Substitutions in a minibinder against a Roseovarius SCP domain-containing protein

The target is an SCP domain-containing protein from Roseovarius.

Target sequence: MILATTLLLAACGGGGIGPGPQESVVRAGPISHIPGDLSRQALDAVNSYRAQYSQPLLRTNGRLAAAAASHAADMAATDGLSHTGSDGGDVADRARAAGYDYCFIAENIAQGPQDIPEALAGWMASPGHRQNMLNPRAREMALAQRGAYWVMVLGERGC

Starting binder sequence: MKKKKFKIEIDEEGKRMKLIEPDGEEAFLEFKSLEIHVNTVRALLEHLYPRRDSPENRQMIKELEKNLKKLEKKLKKLKAKQ

Here is the predicted structure of the unmutated complex.
């Protein structure tokens, strides 16, 4: 009830994180209408990993969700795992098309995880993918799935 | 193979970074500018150095340091043209 229902700017929903949650918590969290968007369901688990490594917590972002979901759908339609979409574009092109003006953008993809914990654990066990999940510049994230294909996008905007 | 190792590749402009896993899987990053890329790699190294007990982190540090040298050379060349 208390401010915890707002956008997760503080990403500190647990009690005892201090008074900051009330001031920094956004009242209106995004409601995703994007097929395959799992960002909300994954956010706490991703931030649990980031907290273990003393990294800033993330927020979800609807424009990143659109980019992630678009690519997951493309990979499912082509039955192929690639950072390059069927149109030749990469995550930067998809982020721009969704209106995300990135300073930094990163993408992890996977084929085969059964659920969110499995997808995240797989990326954390892979050094390169782990560095994207733990990137000290990242501030926003999205996670999407279609069929067997999973896409995580991480970014920072406003440079 | 005995030495399948983590690799990092950067593009000619120094704006894209590809992280290549020992099994061939890839993670991808792109930066708005070469300067942002350089600063991000420096921040990654600062995060990793205290955690170098891990063999994977030592391997990552080696690759990041090698690529930071390439990026700094590109940045110096870019600034010399200004």
């Amino acid at each position: 009830m208390i401010l915890a229902t707002t956008l997760l700017l503080a990403a500190c929903g647990g009690g005892g994180i201090g008074p900051g949650p009330q001031e920094s918590v956004v009242r209106a969290g995004p409601i995703s209408h994007i097929p395959g968007d799992l960002s909300r369901q994954a956010l706490d688990a991703v931030n649990s990993y980031r907290a273990q490594y003393s990294q800033p917590l993330l927020r979800t972002n609807g424009r990143l969700a659109a980019a992630a979901a678009s690519h997951a759908a493309d990979m499912a339609a082509t039955d192929g795992l690639s950072h390059t979409g069927s149109d030749g574009g990469d995550v930067a092109d998809r982020a721009r098309a969704a209106g995300y003006d990135y300073c930094f953008i990163a993408e992890n993809i996977a084929q085969g995880p059964q659920d969110i914990p499995e997808a995240l654990a797989g990326w954390m066990a892979s050094p390169g993918h782990r560095q994207n999940m733990l990137n000290p510049r990242a501030r926003e994230m999205a996670l999407a799935q279609r069929g067997a294909y999973w896409v995580m996008v991480l970014g920072e905007r406003g440079c | 193979m005995k030495k399948k190792k983590f690799k990092i590749e950067i593009d000619e402009e120094g704006k894209r970074m590809k992280l290549i896993e020992p099994d061939g899987e890839e993670a991808f990053l792109e930066f708005k500018s070469l300067e942002i890329h350089v600063n991000t790699v420096r921040a990654l190294l600062e995060h990793l150095y205290p955690r170098r007990d891990s063999p994977e982190n030592r391997q990552m540090i080696k690759e990041l340091e090698k690529n930071l040298k390439k990026l700094e050379k590109k940045l110096k060349k870019l600034k010399a043209k200004q």

All structures and binding outcomes described here are computed predictions, not measurements.

1. What happens when the starting binder takes E26K, L29M and R51I together? Prediction: Computed binding goes down sharply, and the variant cannot be placed reliably on the target. In the parent sequence, the backbone of binder E26 hydrogen-bonds to target H83 and H129, while L29, on the same third strand, rests against target F104, A106 and N132. Binder loop residue R51 only grazes the target. No single substitution can be blamed, and none is kept.

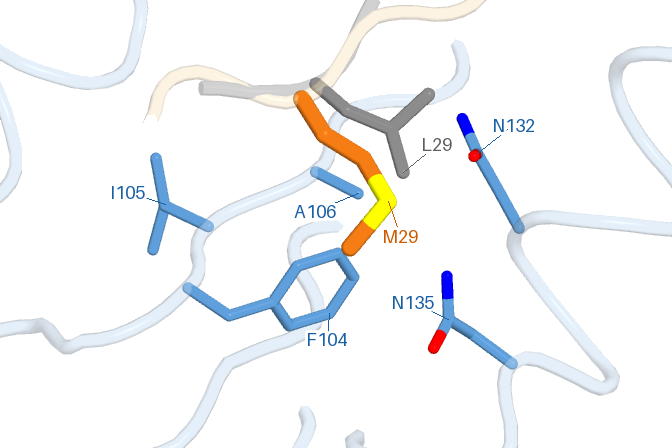
L29M overlaid on the parent's pose, with the old side chain gray, the new one orange, and target residues including F104, A106 and N132 blue. Each close-up shows one of several predicted models, with close polar atoms joined by dashes; some don't hold up in repeat predictions, and the text doesn't count them.

2. How does L48F, in the binder's first helix, fare? Prediction: This design far outperforms the parent sequence in silico and replaces it. Leucine only brushes target Q131, whereas phenylalanine lies against target L134. Elsewhere, binder L19 reaches target Q131, and binder E21 adds contact with target G128 and a hydrogen bond to H129. The larger nonpolar side chain may seat this version of the binder more snugly.

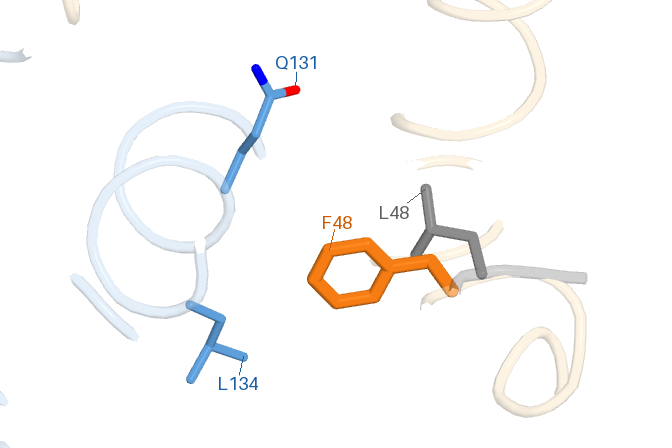
L48F with target Q131 and L134.

3. What does A43L do in the same helix? Prediction: Predicted binding is improved, and the substitution is carried forward. Alanine and leucine each contact target P136, but leucine plausibly covers more of its nonpolar ring. The gain comes even though binder E21 loses the contacts it has just acquired.

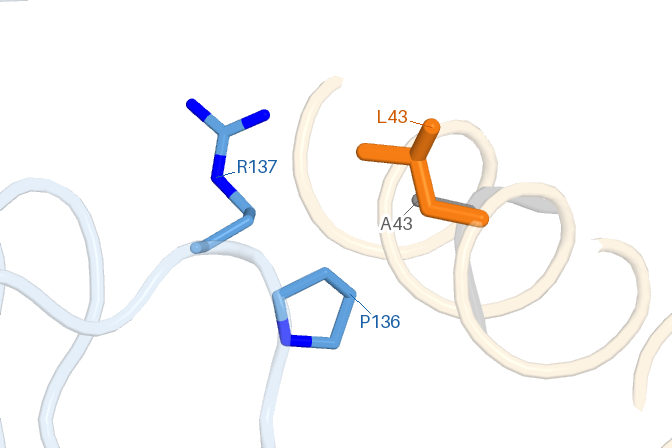
A43L with target P136 and R137.

4. What follows from combining E30L, E56F and Q59I? Prediction: The design underperforms in silico, so the parent sequence stays. On the third strand, binder L30 keeps the backbone hydrogen bond to target I105, removes a negative charge near target D90, and touches target D90, A92, Y102 and I105. In the second helix, binder F56 meets target P127 as glutamate does, and position 59 has no lasting contact either way. Binder T40 loses a hydrogen bond to target R137, but the contacts do not reveal which substitution is responsible.

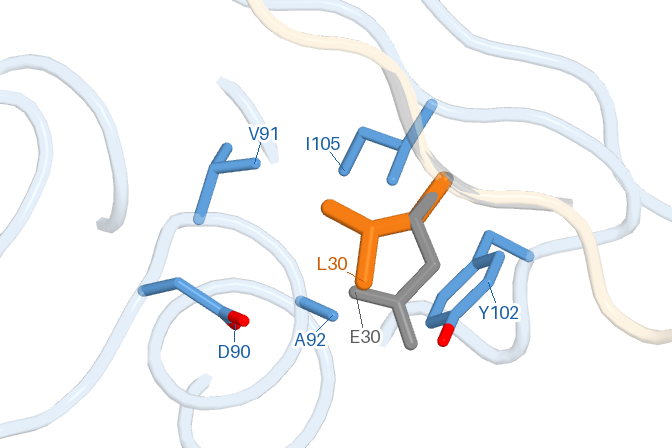
E30L with target D90, A92, Y102 and I105.

5. Does N57S, in the binder's second helix, change anything? Prediction: Computed binding stays about level, and the substitution is not adopted. Asparagine makes only marginal contact with target R130 here, so little seems to be lost when serine makes none. Binder H47 also stops resting against target Q55, at no evident cost.

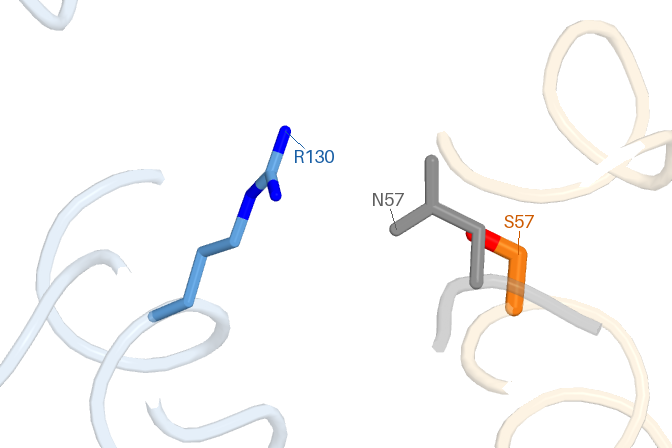
N57S with target R130.

6. What is the effect of E30A alone? Prediction: Computed binding goes up, and this design becomes the parent sequence. Alanine gives up contact with target A92 but preserves the backbone hydrogen bond to target I105. Relief of repulsion between binder E30 and target D90 is a likely reason, although binder R16 now sits near the similarly charged target R96. Leucine also removes the charge in design 4, where its bulk or the accompanying substitutions may mask the benefit.

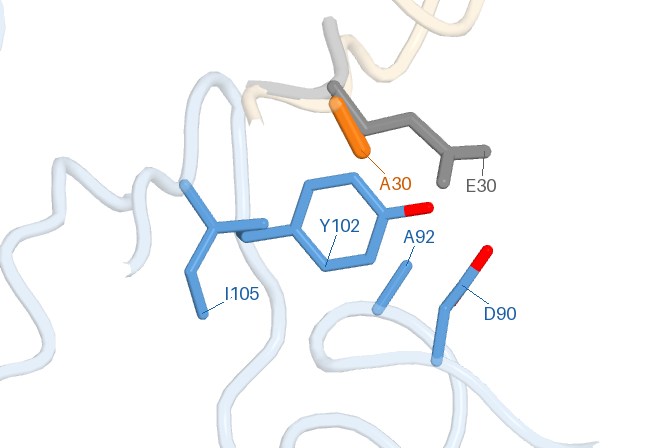
E30A with target D90, A92, Y102 and I105.

7. How does the same position respond to A30P? Prediction: Predicted binding is greatly reduced, with no dependable bound arrangement, and alanine stays. Binder A30 pairs with target I105 backbone to backbone. Proline lacks an amide hydrogen and restricts backbone shape, so it probably disrupts this strand pairing.

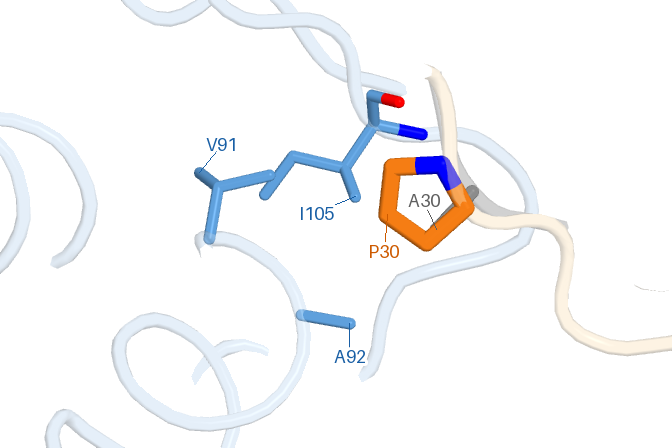
A30P overlaid on the parent's pose, with target V91, A92 and I105.

8. What comes of L44Y in the first helix? Prediction: The design underperforms badly in silico and is set aside. Binder L44 fits against target Q131 and P136, while the tyrosine variant has no trustworthy placement. A rigid ring tipped with a hydroxyl may be too large or too polar for this space.

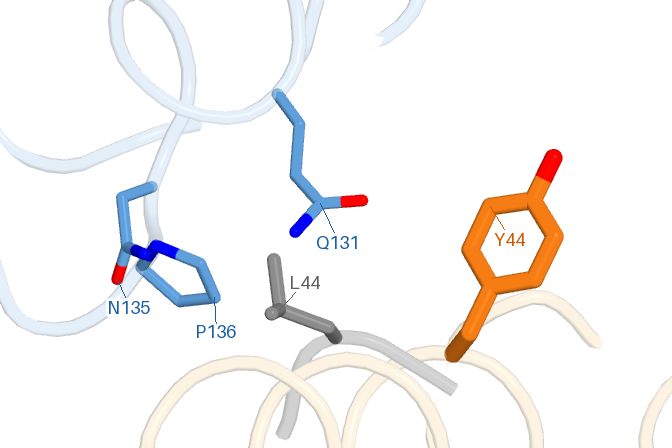
L44Y overlaid on the parent's pose, with target Q131, N135 and P136.

9. How does E25Q, on the third strand, compare with the parent sequence? Prediction: Predicted binding is essentially unchanged, and E25 is retained. Glutamine leans on target H129, which glutamate only skims. Neither this closer contact nor the missing charge appears to matter much.

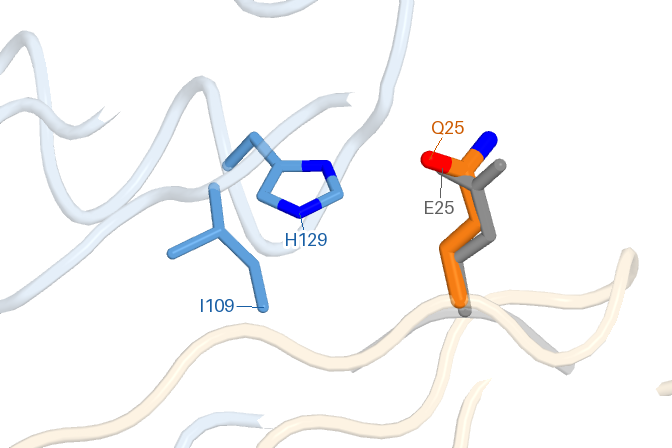
E25Q with target I109 and H129.

10. What happens with F28D, farther along that strand? Prediction: Computed binding goes down steeply, no reliable complex emerges, and phenylalanine stays. Binder F28 lies against target H83, D90 and V91, and its backbone hydrogen-bonds to target E107 and N132. Aspartate removes the broad ring and would bring a negative charge near target D90, either of which could explain the drop.

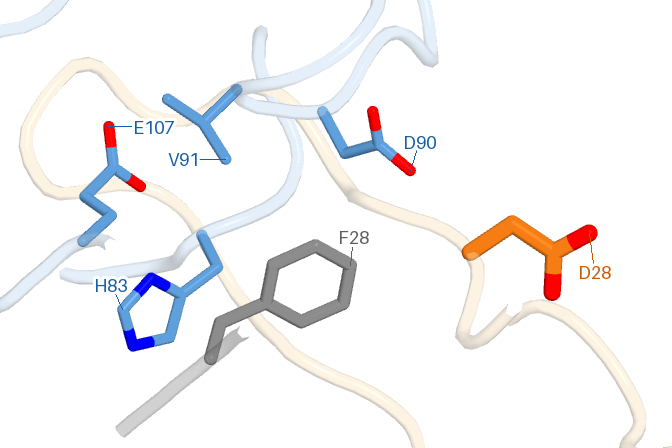
F28D overlaid on the parent's pose, with target H83, D90, V91 and E107.

11. What does N39E do in the first helix? Prediction: The design performs about as well as the parent sequence in silico and is not taken forward. A hydrogen bond to target R137 becomes a salt bridge, and binder R16 gains contact with target D90. The cost of drawing charged groups away from water may offset their attraction.

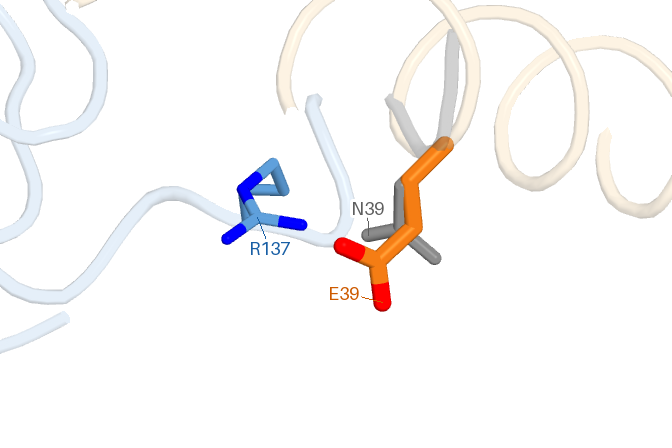
N39E with target R137.

12. How does F28Y fare? Prediction: Computed binding holds roughly steady, so F28 remains. Tyrosine preserves the contacts with target H83, D90 and V91 and the backbone bonds to target E107 and N132, while adding a hydrogen bond to target D90. The aromatic ring seems to be what counts, with little net contribution from the hydroxyl.

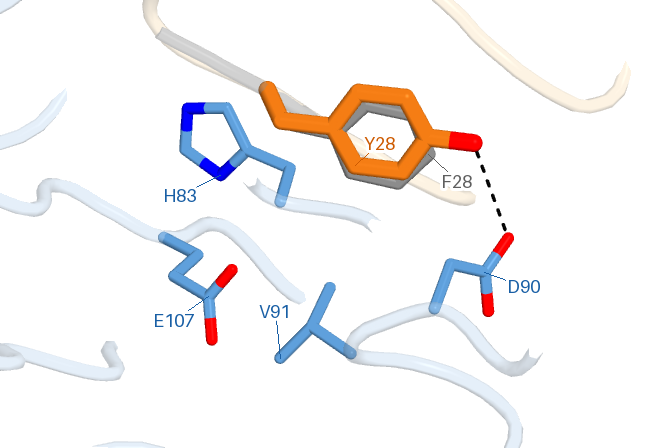
F28Y with target H83, D90, V91 and E107.

13. What is the result of F48N in the first helix? Prediction: Predicted binding is strongly reduced, and the substitution is dropped. Binder F48 rests on target Q131 in the current parent sequence, but asparagine finds no stable partner. The binder shifts, separating its F6 from target G128 and its L19 from target Q131, and breaking the backbone bond from its F28 to target N132. A nonpolar residue at 48 may help position the wider interface.

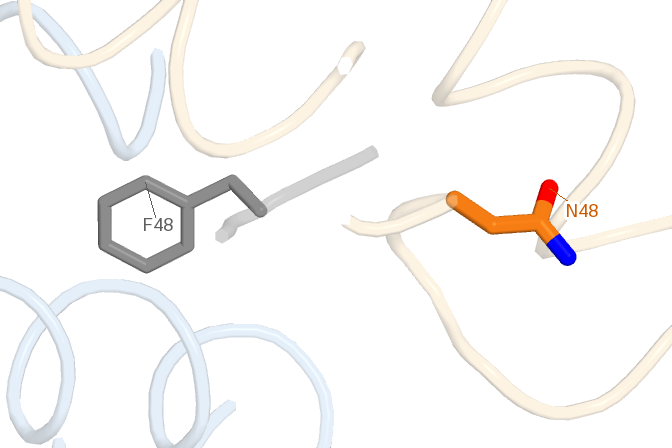
F48N, with the parent binder overlaid on the variant's pose.

14. What if F28N, H47L and F48M are made together? Prediction: This design falls far below the parent sequence in silico, has no credible bound position, and is not kept. The substitutions remove the binder's ring beside target H83, D90 and V91, a histidine that touches target Y53 and hydrogen-bonds to Q55, and a ring against target Q131. Design 10 makes position 28 a suspect, but the effects cannot be separated.

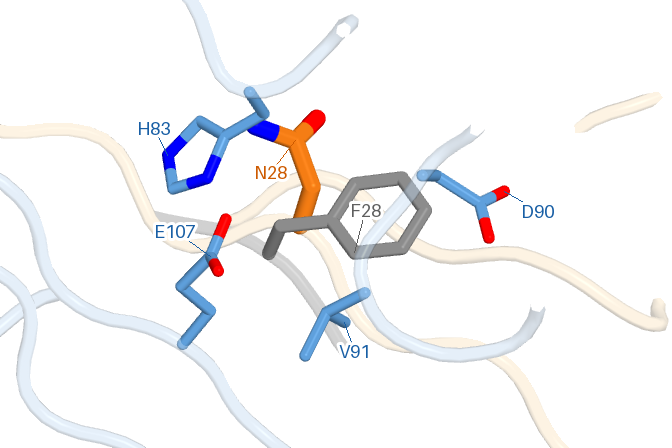
F28N overlaid on the parent's pose, with target H83, D90, V91 and E107.

15. How does the first helix take T40R? Prediction: Computed binding goes down by a wide margin, so threonine stays. Binder T40 nestles against target F104 and R137, whereas the variant cannot be positioned with confidence. Arginine probably crowds this spot and brings its positive charge close to target R137.

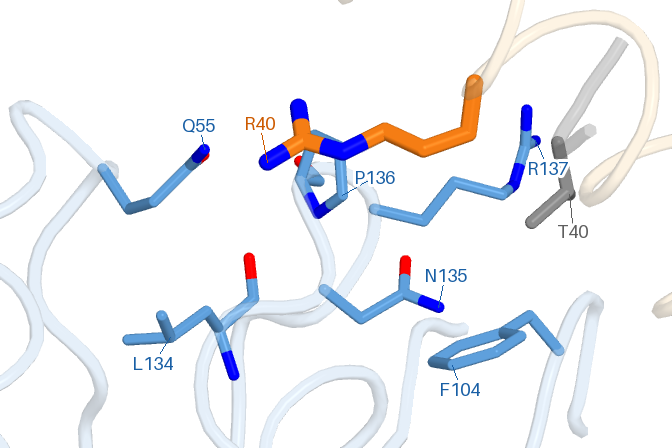
T40R overlaid on the parent's pose, with target residues including F104, P136 and R137.

16. What do E26Q, K32L and N57W do in combination? Prediction: Predicted binding is much reduced, and the parent sequence stands. Before the change, the backbone of binder E26 bonds to target H83 and H129, binder loop residue K32 pairs with the backbone of target C103, and binder N57 hydrogen-bonds to target R130. Afterward the binder moves, and none of these positions holds a lasting contact. Binder I36 also leaves target R137 and C159, and binder F28 loses its bond to target N132. Which substitution drives the movement is unclear.

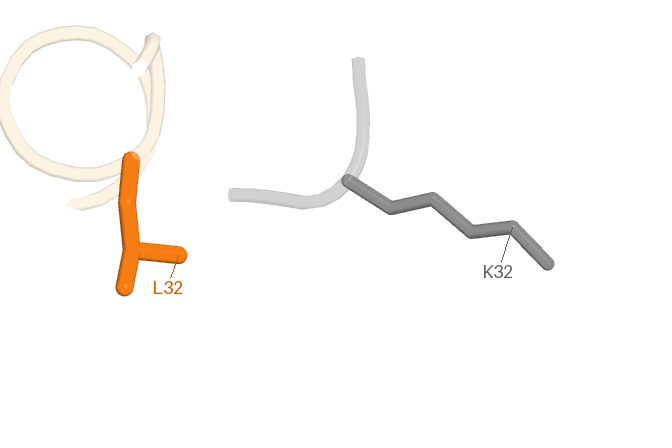
K32L, with the parent binder overlaid on the variant's pose.

17. How does a design with E21N, L44M and F48L compare? Prediction: It outperforms the parent sequence in silico, and all three substitutions are carried forward. On the second strand, binder N21 keeps hydrogen bonds to target S126 and the G128 backbone, and contact with P127, but lets go of target H129. Binder M44 retains target Q131 while losing P136, and binder L48 touches target Q131 as phenylalanine does. Binder A27 gains contact with target G128 as binder F6 loses it, and binder L29 leaves target A106. These contacts do not readily explain the gain, and no substitution can be credited alone. Despite design 2, a ring at 48 appears dispensable in this setting.

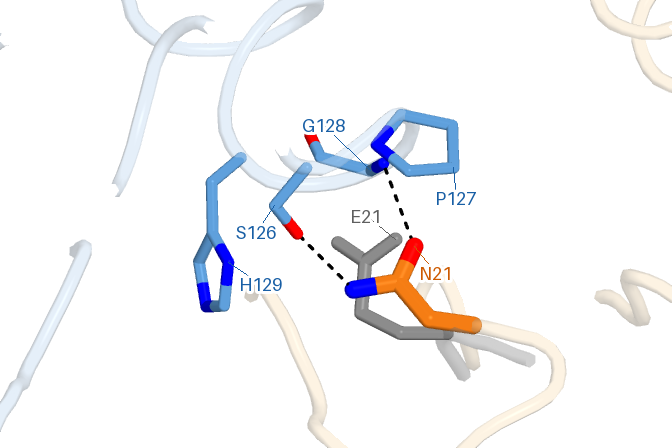
E21N with target S126, P127, G128 and H129.

18. What follows from L29V, L43A and A80K? Prediction: Predicted binding is about the same, and the parent sequence is retained. Binder V29 keeps target F104 and trades N132 for A106, binder A43 still touches target P136, and binder position 80 has no persistent contact either way. Binder L19 loses target Q131. Given design 3, L43A might carry a cost that is offset here, or it may matter less in this background.

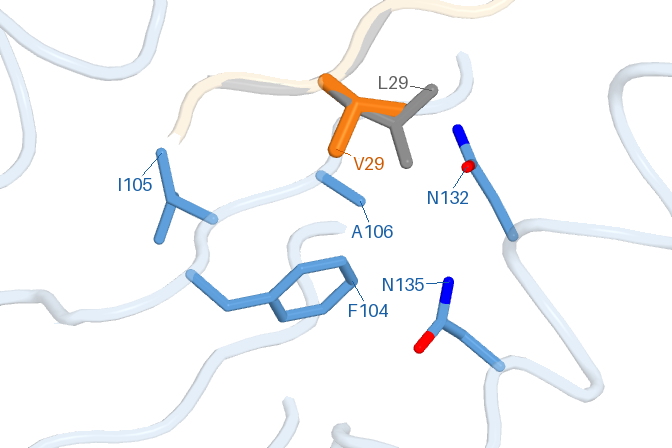
L29V with target residues including F104, A106 and N132.

The best overall is design 17, which differs from the start by E21N, E30A, A43L and L44M, with position 48 back to leucine. It far outperforms the start in silico, and its interface is modelled with confidence.

Final binder sequence: MKKKKFKIEIDEEGKRMKLINPDGEEAFLAFKSLEIHVNTVRLMLEHLYPRRDSPENRQMIKELEKNLKKLEKKLKKLKAKQ

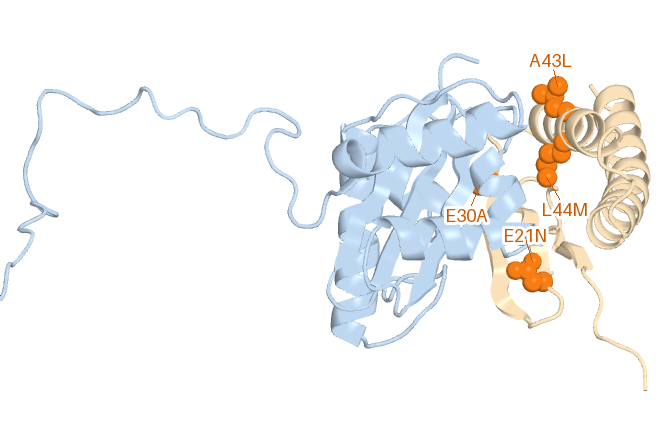
The whole final complex, with the target pale blue, the binder pale orange, and side chains that differ from the start as orange spheres.

The predictions favor a binder whose third strand and adjoining loop pair with the target, joining the backbones of binder positions 28, 30 and 32 to target E107, I105 and C103. Along this stretch they favor an aromatic ring at 28 against target H83, D90 and V91, a nonpolar residue at 29 against target F104, and a small, uncharged residue at 30 near target D90.

On the binder's first helix, they favor a compact residue at 40 beside target F104 and R137, leucine at 43 on target P136 in at least one background, and nonpolar side chains near target Q131: leucine or methionine at 44, and phenylalanine or leucine at 48, depending on the accompanying residues. Binder N21 hydrogen-bonds around target S126 and G128, though its support comes only in combination with M44 and L48.

The predictions disfavor proline at binder position 30, aspartate at 28, arginine at 40, tyrosine at 44 and asparagine at 48. An added hydrogen bond to target D90 or a salt bridge to target R137 brings no clear computed gain by itself.